# Fitting a helical minibinder to a Eubacteriales alpha/beta fold hydrolase

The site on this Eubacteriales alpha/beta fold hydrolase posed a mixed chemical problem. Its helices and loops presented aromatic and aliphatic side chains among polar ones and exposed backbone groups, so a binder had to cover greasy surface without stranding hydrogen-bond partners.

Target sequence: MTPIQNKVFKSLEGKERILSFYNQILSQFPAMQRYVDTIYGKTFVLECGLPENPPLLLLHGSCSNNAFWATEIFALSKAYHVFAIDIIGEAGNSEENRYDPAADEYALWLKEVLDKLQIRRIIIMGNSFGAWMALKFSTAFPEYVAKLILISPSGITPIRPEFISKSEEYVSRDKNKSETFDDSIIGESDIPQKAKDFIMLIVQNFIPMTDALPVFADSQLQRLTMPVLLIAGENDVTIDAHETARRLAALAPMAETHILQGCGHILTNVLDIAVPFLEKEGLK

Starting binder, 66 residues with two helices: MTEKQKRVEKIMEDNKEEYEKFADDEAELYKKKYKELGKEMTEQEKKNLKAFFLLFFEFAIAQALP

The two are predicted to dock like this:
């Protein structure tokens, strides 16, 4: 199990800044913190909610960690036994190991985590890259998945063509202007402001994953036999929401799809849609 | 830095104005929805969100490369 990359922070100092701030945020969460050792790397898990409630897994997006689930963890833990995992190789407390997305390691990693938590059937909710991870697992091990919630998912369609600029087309525009990223860092005293500062620590110190994520094949998506919810923003610059919904509906016809007007890639208030979906059907 | 990372950074640099416009557009969409929930974003919050989108775009560009 050799990772293809094992350095995801730009420096040790940057790693310490991100994780120190992250752990301060986590100290406010009503969740137990634990580690699960896997052959792919140590995996950090937040756990909350009553153990007798149905288990639910949260998978965060790229360039992020479980802090981005703060609202959802609190709300969902009232009715679910919530597990939120820092994805290996991302900006959290899990191992800095990245694997080839086209190979099996990510699916096997999640299976090992769930097996060691003694979970054989679980609801999975994933956002962006986390939705790709949820698809990677659910298409490999559909028997583990009670329901699947995909928020702005990668992997159902290719990246929108208009997002990828062509050299010749772009060169016809004026490129003599100089623009720099605003990298201001603000210290702050409360949780909402601390969350704002955290984003900038990630921007300045984290190395985004650059390995290509496969678009799942028809035969893979057809393995999704569980209830599926898709939530996507109509104006998402990277993901074609309408084509994503069309393809998913063709290959997993039970899927419930919601394309949100006036929304881009990052969605707010997704629980207004996800909670009613989760409450449908008494079967898990 | 890997060869793929160098390719992504070159694409970002060669098309900087366009990706900054995409990030601006995404941040504005989020700000409008945030306001509909009765919440107000500061200018600094919008700048931070734009910066996050540009970081996310490194990831997204990589998805389109072989």
């Amino acid at each position: 199990m050799t990772p293809i990359q094992n350095k995801v922070f730009k420096s040790l100092e940057g790693k310490e800044r991100i994780l120190s701030f992250y752990n301060q945020i986590l100290s406010q969460f009503p969740a137990m913190q634990r580690y699960v050792d896997t052959i792919y790397g140590k995996t950090f898990v937040l756990e909350c909610g009553l153990p007798e409630n149905p288990p639910l897994l949260l998978l965060h997006g790229s360039c992020s960690n479980n802090a981005f689930w703060a609202t959802e963890i609190f709300a969902l833990s009232k009715a679910y036994h919530v597990f939120a995992i820092d994805i290996i190789g991302e900006a959290g407390n899990s191992e800095e190991n990245r694997y080839d997305p086209a190979a099996d390691e990510y699916a096997l990693w999640l299976k090992e985590v769930l097996d060691k938590l003694q979970i054989r059937r679980i609801i999975i909710m994933g956002n962006s890259f986390g939705a790709w991870m949820a698809l990677k697992f659910s298409t490999a091990f559909p028997e583990y998945v009670a329901k699947l919630i995909l928020i702005s998912p990668s992997g159902i369609t290719p990246i929108r063509p208009e997002f990828i600029s062509k050299s010749e087309e772009y060169v016809s525009r004026d490129k003599n202007k100089s623009e720099t990223f605003d990298d201001s860092i603000i210290g702050e005293s409360d949780i909402p402001q601390k969350a704002k500062d955290f984003i900038m620590l990630i921007v300045q110190n984290f190395i985004p994953m650059t390995d290509a994520l496969p678009v799942f094949a028809d035969s893979q998506l057809q393995r999704l036999t569980m209830p599926v919810l898709l939530i996507a923003g109509e104006n998402d610059v990277t993901i074609d929401a309408h084509e994503t919904a069309r393809r998913l509906a063709a290959l997993a016809p039970m899927a419930e799809t919601h394309i949100l007007q006036g929304c881009g890639h990052i969605l707010t208030n997704v629980l207004d849609i996800a909670v009613p979906f989760l409450e449908k059907e008494g079967l898990k | 830095m890997t060869e793929k990372q160098k390719r992504v950074e070159k694409i970002m640099e060669d098309n900087k104005e366009e990706y900054e416009k995409f990030a601006d557009d995404e941040a504005e969409l989020y700000k409008k929805k945030y306001k509909e929930l009765g919440k107000e974003m500061t200018e600094q919050e919008k700048k931070n969100l734009k910066a996050f989108f540009l970081l996310f775009f490194e990831f997204a560009i990589a998805q389109a490369l072989p």

All structures and outcomes below were computed from a structural model and remain unverified by measurement.

## 1. Alanine 51 to glycine

Changing alanine 51 to glycine yielded a binder predicted to grip the target far less firmly than the starting design. Ala51, in the second helix, had rested against target Met200 and Val203, and the mutant could not be placed reliably. Losing the methyl group probably cost both packing and helix stability. The start remained the working design.

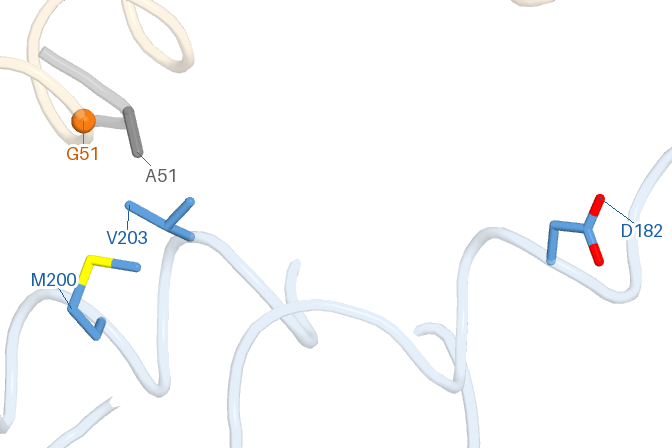
Alanine 51 to glycine near target Met200 and Val203, with the old side chain gray, the new orange and target residues blue. Only one of the repeated predictions is pictured each time, with dashes for its possible hydrogen bonds; some don't hold up in repeat predictions, and the text doesn't count them.

## 2. Leucine 29 to valine, leucine 54 to glutamine

Once leucine 29 to valine and leucine 54 to glutamine were introduced, the modelled interaction weakened sharply. Binder Leu29 had touched target Asn235 and Gly262, while binder Leu54 had met target Phe181. Both edits reduced hydrophobic surface, but without a dependable pose neither could be singled out. Both were dropped.

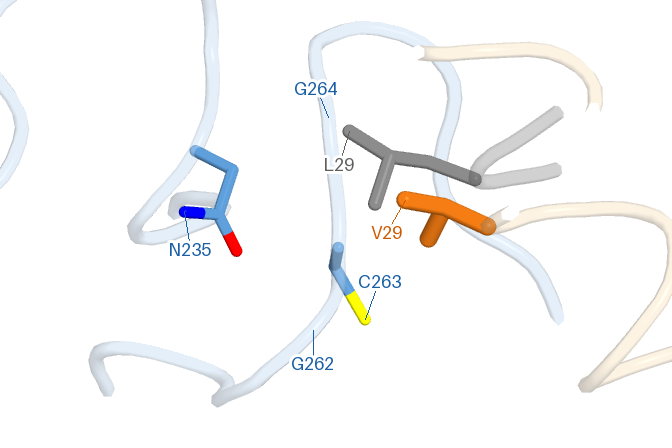
Leucine 29 to valine, overlaid on the earlier pose, near target Asn235 and Gly262.

## 3. Glutamate 20 to aspartate, phenylalanine 22 to tyrosine

According to the prediction, glutamate 20 to aspartate and phenylalanine 22 to tyrosine made the binder much better at holding the target. In the first helix, Tyr22 kept the ring contacts with target Phe163 and Val237 and added a hydrogen bond to the target's Glu162 backbone. Position 20 lost a marginal contact with target Phe181, and binder Asn48 switched its hydrogen bond from the target's Lys196 backbone to Asp197. The new hydroxyl was a plausible contributor, though never tested alone. This mutant became the working design.

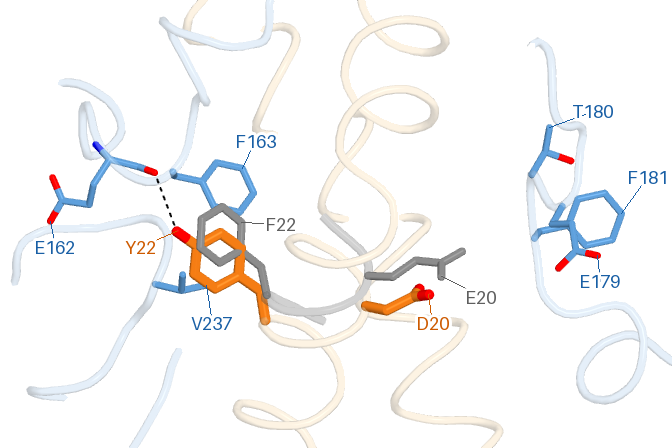
Phenylalanine 22 to tyrosine and glutamate 20 to aspartate, with target Glu162, Phe163, Phe181 and Val237.

## 4. Tyrosine 30 to valine

In terms of predicted binding, tyrosine 30 to valine made the binder superior to the working design. Tyr30 had covered target Ile266 and Thr268. Valine kept Ile266, and binder Tyr34, one turn along the first helix, took over Thr268, although binder Leu29 lost its contacts. The smaller side chain may have let the helix settle better against this loop. The edit was kept.

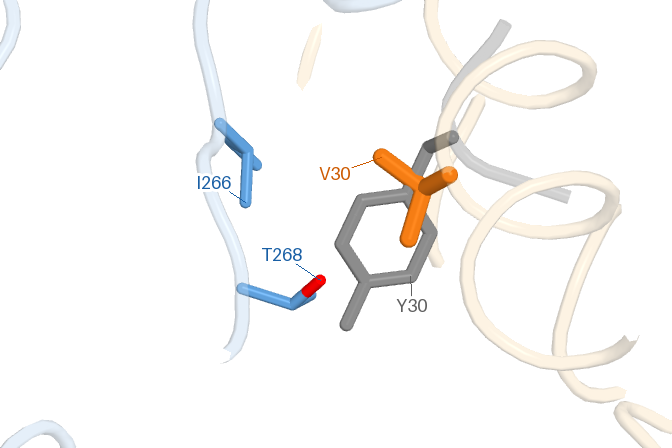
Tyrosine 30 to valine beside target Ile266 and Thr268.

## 5. Phenylalanine 57 to arginine, alanine 64 to tryptophan

Upon changing phenylalanine 57 to arginine and alanine 64 to tryptophan, the complex was expected to form far less readily. Binder Phe57 had lain against target Phe163, Val237 and Thr238, and Ala64 against target Ile164. The mutant bound in a different pose, with Arg57 grazing target Glu188 and Met200 and Trp64 on target Ala195. Charge in a greasy patch, added bulk, or both may have displaced it. Neither edit was kept.

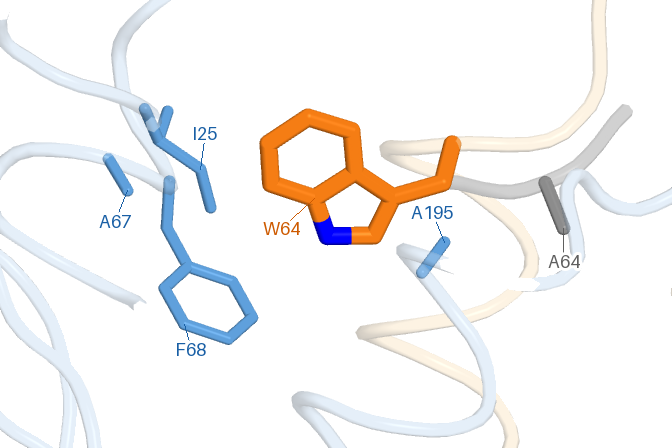
Alanine 64 to tryptophan, with the old binder overlaid on the new pose, near target Phe68 and Ala195.

## 6. Edits at positions 13, 19, 49 and 59

Glutamate 13 to aspartate, tyrosine 19 to phenylalanine, leucine 49 to arginine and phenylalanine 59 to tyrosine yielded a binder with a far looser predicted grip and no trustworthy pose. Binder Glu13 and Leu49 had made little contact. Tyr19, however, had hydrogen-bonded to the target's Phe163 backbone, and Phe59 had nestled among target Ser62, Phe129, Met209 and Leu213. Removing a paired hydroxyl or burying an unpaired one could each have hurt. All four edits were discarded.

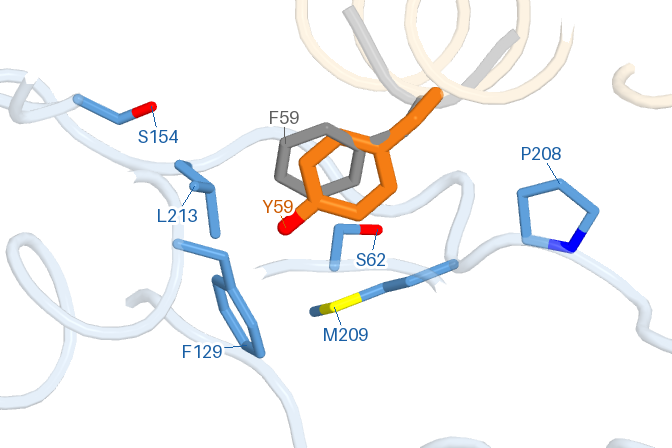
Phenylalanine 59 to tyrosine, overlaid on the earlier pose, among target Ser62, Phe129, Met209 and Leu213.

## 7. Alanine 51 to glycine in the updated design

Once alanine 51 to glycine was introduced into the updated working design, the computed interaction weakened greatly. The contacts with target Met200 and Val203 vanished, the binder shifted, and its Phe52 left target Ile199. The methyl group apparently helped seat the second helix, and alanine stayed.

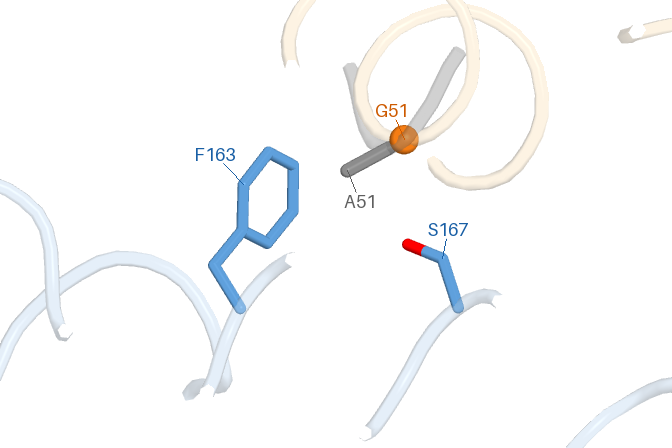
Alanine 51 to glycine, with the old binder overlaid on the new pose, and target Phe163 and Ser167.

## 8. Tyrosine 22 to alanine, leucine 37 to isoleucine

According to the prediction, tyrosine 22 to alanine and leucine 37 to isoleucine made the binder worse at holding the target. Ala22 lost target Phe163 and scarcely reached Val237, while Ile37 only brushed target Asn269, where leucine had packed. The missing ring seemed the likelier cause, but the edits were not separated. Both were set aside.

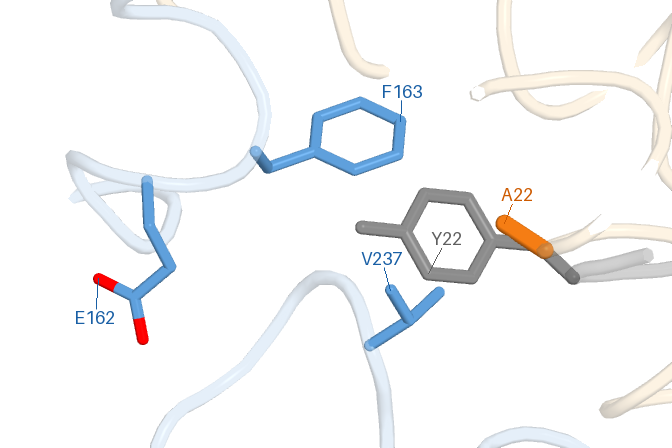
Tyrosine 22 to alanine near target Glu162, Phe163 and Val237.

## 9. Edits at positions 34, 52, 53 and 65

In modelled binding, tyrosine 34 to asparagine, phenylalanine 52 to tyrosine, phenylalanine 53 to proline and leucine 65 to tyrosine made the binder far inferior to the working design. No convincing pose emerged. Binder Tyr34 had contacted target Thr268, Phe52 target Cys63, Ile199 and Ile266, and Phe53 target Ile266, whereas Leu65 was peripheral. Proline, lacking a backbone amide hydrogen, may have disrupted the second helix, though the other edits could have contributed. None was retained.

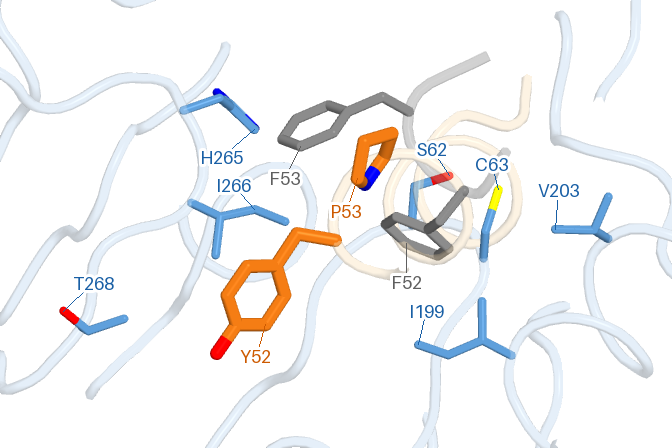
Phenylalanine 52 to tyrosine and phenylalanine 53 to proline, overlaid on the earlier pose, near target Cys63, Ile199 and Ile266.

## 10. Leucine 55 to phenylalanine

Upon changing leucine 55 to phenylalanine, the complex was predicted to form much less readily. The ring kept leucine's contacts with target Cys63, Ile202, Val203 and Pro208 and added Phe206. However, binder Ala51 lost target Val203, and binder Phe52 lost target Ile266. The pocket was probably overfilled at these neighbours' expense, and leucine stayed.

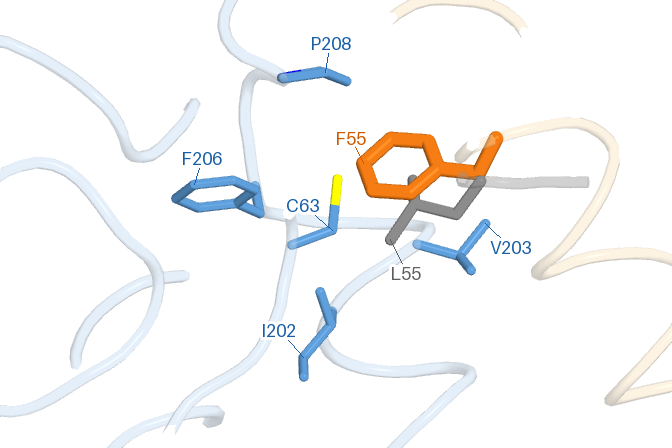
Leucine 55 to phenylalanine among target Cys63, Ile202, Val203, Phe206 and Pro208.

## 11. Alanine 62 to arginine

Changing alanine 62 to arginine yielded a binder expected to grip far less firmly. Ala62, late in the second helix, had sat against target Thr210, and the mutant had no reliable placement. There was presumably too little room for a long, charged side chain. The edit was dropped.

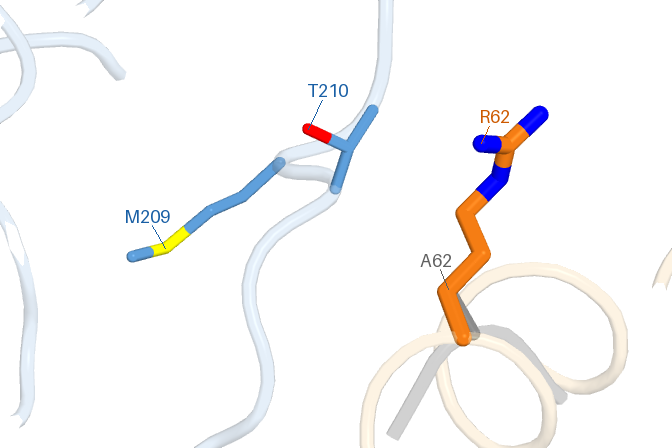
Alanine 62 to arginine beside target Met209 and Thr210.

## 12. Alanine 64 to glycine

Once alanine 64 to glycine was introduced, the predicted interaction persisted about unaltered. Packing against target Ile164 gave way to glancing contacts with Ile159 and Ile164, suggesting that this methyl near the helix end contributed little. The working design kept alanine.

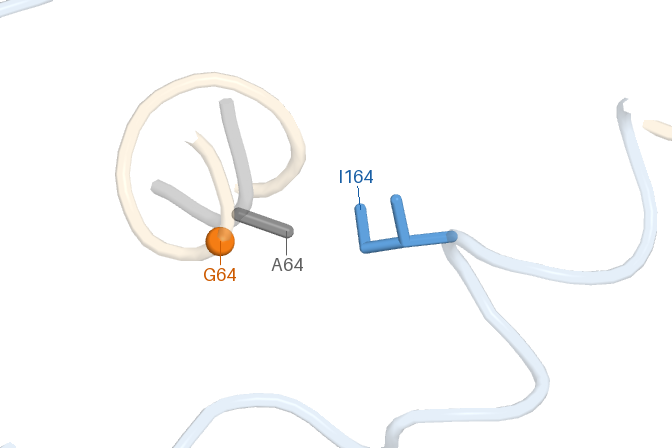
Alanine 64 to glycine beside target Ile164.

## 13. Edits at positions 5, 13, 20 and 62

According to the prediction, glutamine 5 to glutamate, glutamate 13 to aspartate, aspartate 20 back to glutamate and alanine 62 to glycine made the binder better at holding the target. Binder position 5 traded packing on target Thr210 for a hydrogen bond to the target's own Gln5. Gly62 only skimmed the Thr210 loop, while binder Val8 gained contact with that threonine. Asp13 grazed target Thr180 and Phe181, and Glu20 had no lasting partner. Repacking around target Thr210 may have helped, but no edit could be credited alone. All four were carried forward.

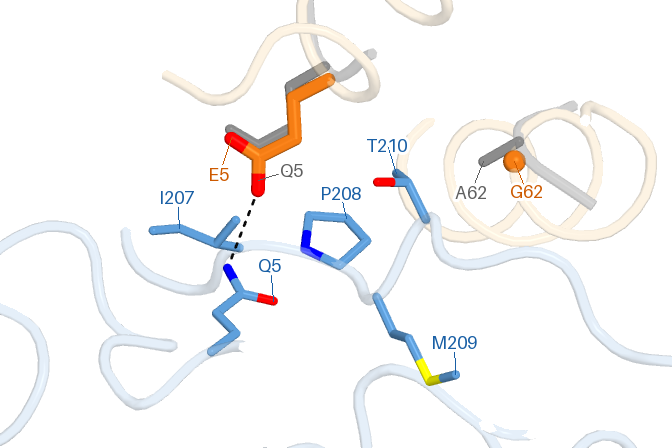
Glutamine 5 to glutamate and alanine 62 to glycine, with target Gln5, Met209 and Thr210.

## 14. Aspartate 14 to tyrosine, phenylalanine 56 to tyrosine

In computed binding, aspartate 14 to tyrosine and phenylalanine 56 to tyrosine left the binder on par with the working design. Tyr14 kept target Tyr170 and reached Arg173. Tyr56 stayed against target His265 and hydrogen-bonded to it and to Thr238. Meanwhile, binder Gln63 lost its hydrogen bond to target Ser154, so gains and losses may have cancelled. Neither edit was adopted.

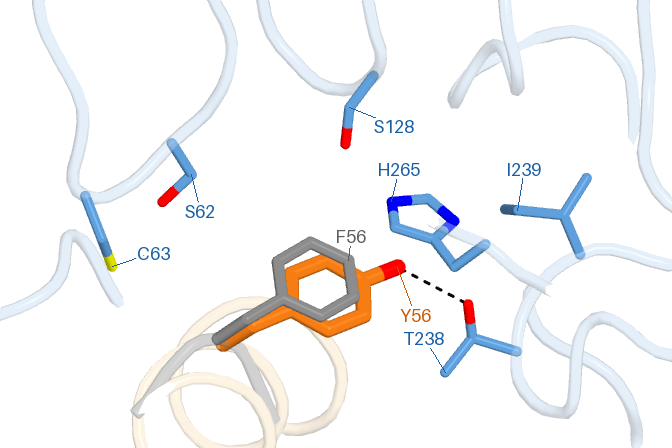
Phenylalanine 56 to tyrosine near target Thr238 and His265.

## 15. Lysine 16 to arginine, glutamate 18 to alanine

Upon changing lysine 16 to arginine and glutamate 18 to alanine, the complex was predicted to form about as readily. Neither residue at position 16 engaged the target steadily. Ala18 gave up a salt bridge with target Lys166, which perhaps had been worth little in competition with water. The working design was unchanged.

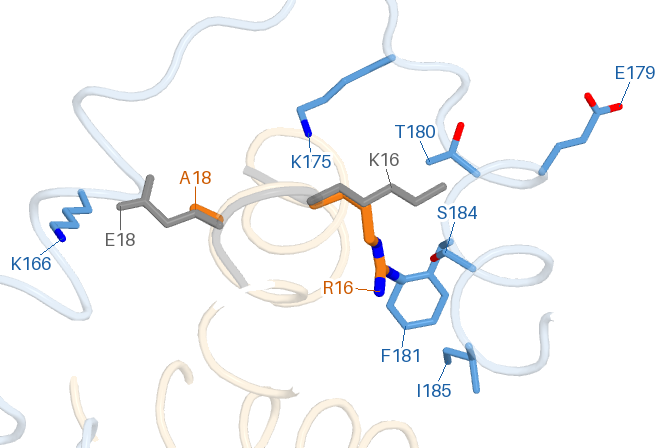
Glutamate 18 to alanine and lysine 16 to arginine, with target Lys166, Glu179 and Phe181.

## What this target wanted from a binder

Mutant 13 was the best design, predicted to bind far better than the start. It differed by Glu5, Asp13, Tyr22, Val30 and Gly62.

Final sequence: MTEKEKRVEKIMDDNKEEYEKYADDEAELVKKKYKELGKEMTEQEKKNLKAFFLLFFEFAIGQALP

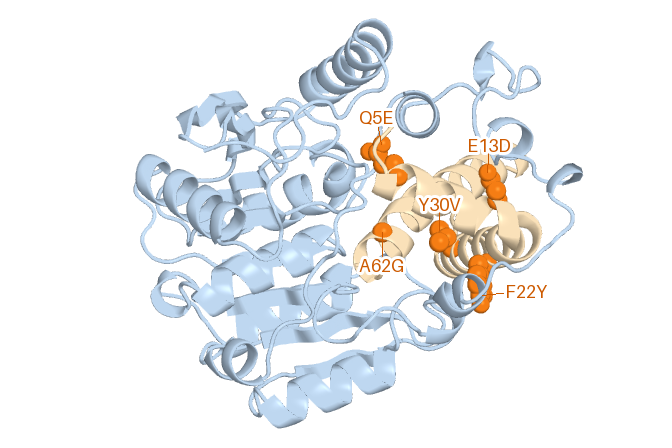
The final complex, with the target pale blue, the binder pale orange and side chains that differ from the start as orange spheres.

The predictions favored a closely fitted, hydrophobic second helix. Binder Phe52, Phe53, Phe56, Phe57 and Phe59 supplied aromatic packing, and single edits supported alanine over glycine at 51 and leucine over phenylalanine at 55. Position 62 suited a small residue against target Thr210, while 64 tolerated glycine.

On the first helix, the favored designs placed Tyr19 and Tyr22 against target Phe163 and a compact valine at 30 against target Ile266. Binder Lys4, Tyr19 and Glu26 hydrogen-bonded to the target backbone, whereas the Tyr22 bond did not persist in later models.

The predictions argued against glycine at 51, extra bulk at 55 and arginine at 62. Less certainly, because they came with other edits, they also disfavored alanine at 22, proline at 53, arginine at 57 and tyrosine at 59. Added contacts alone did not ensure better predicted binding, and matching each side chain to the available space appeared to matter more.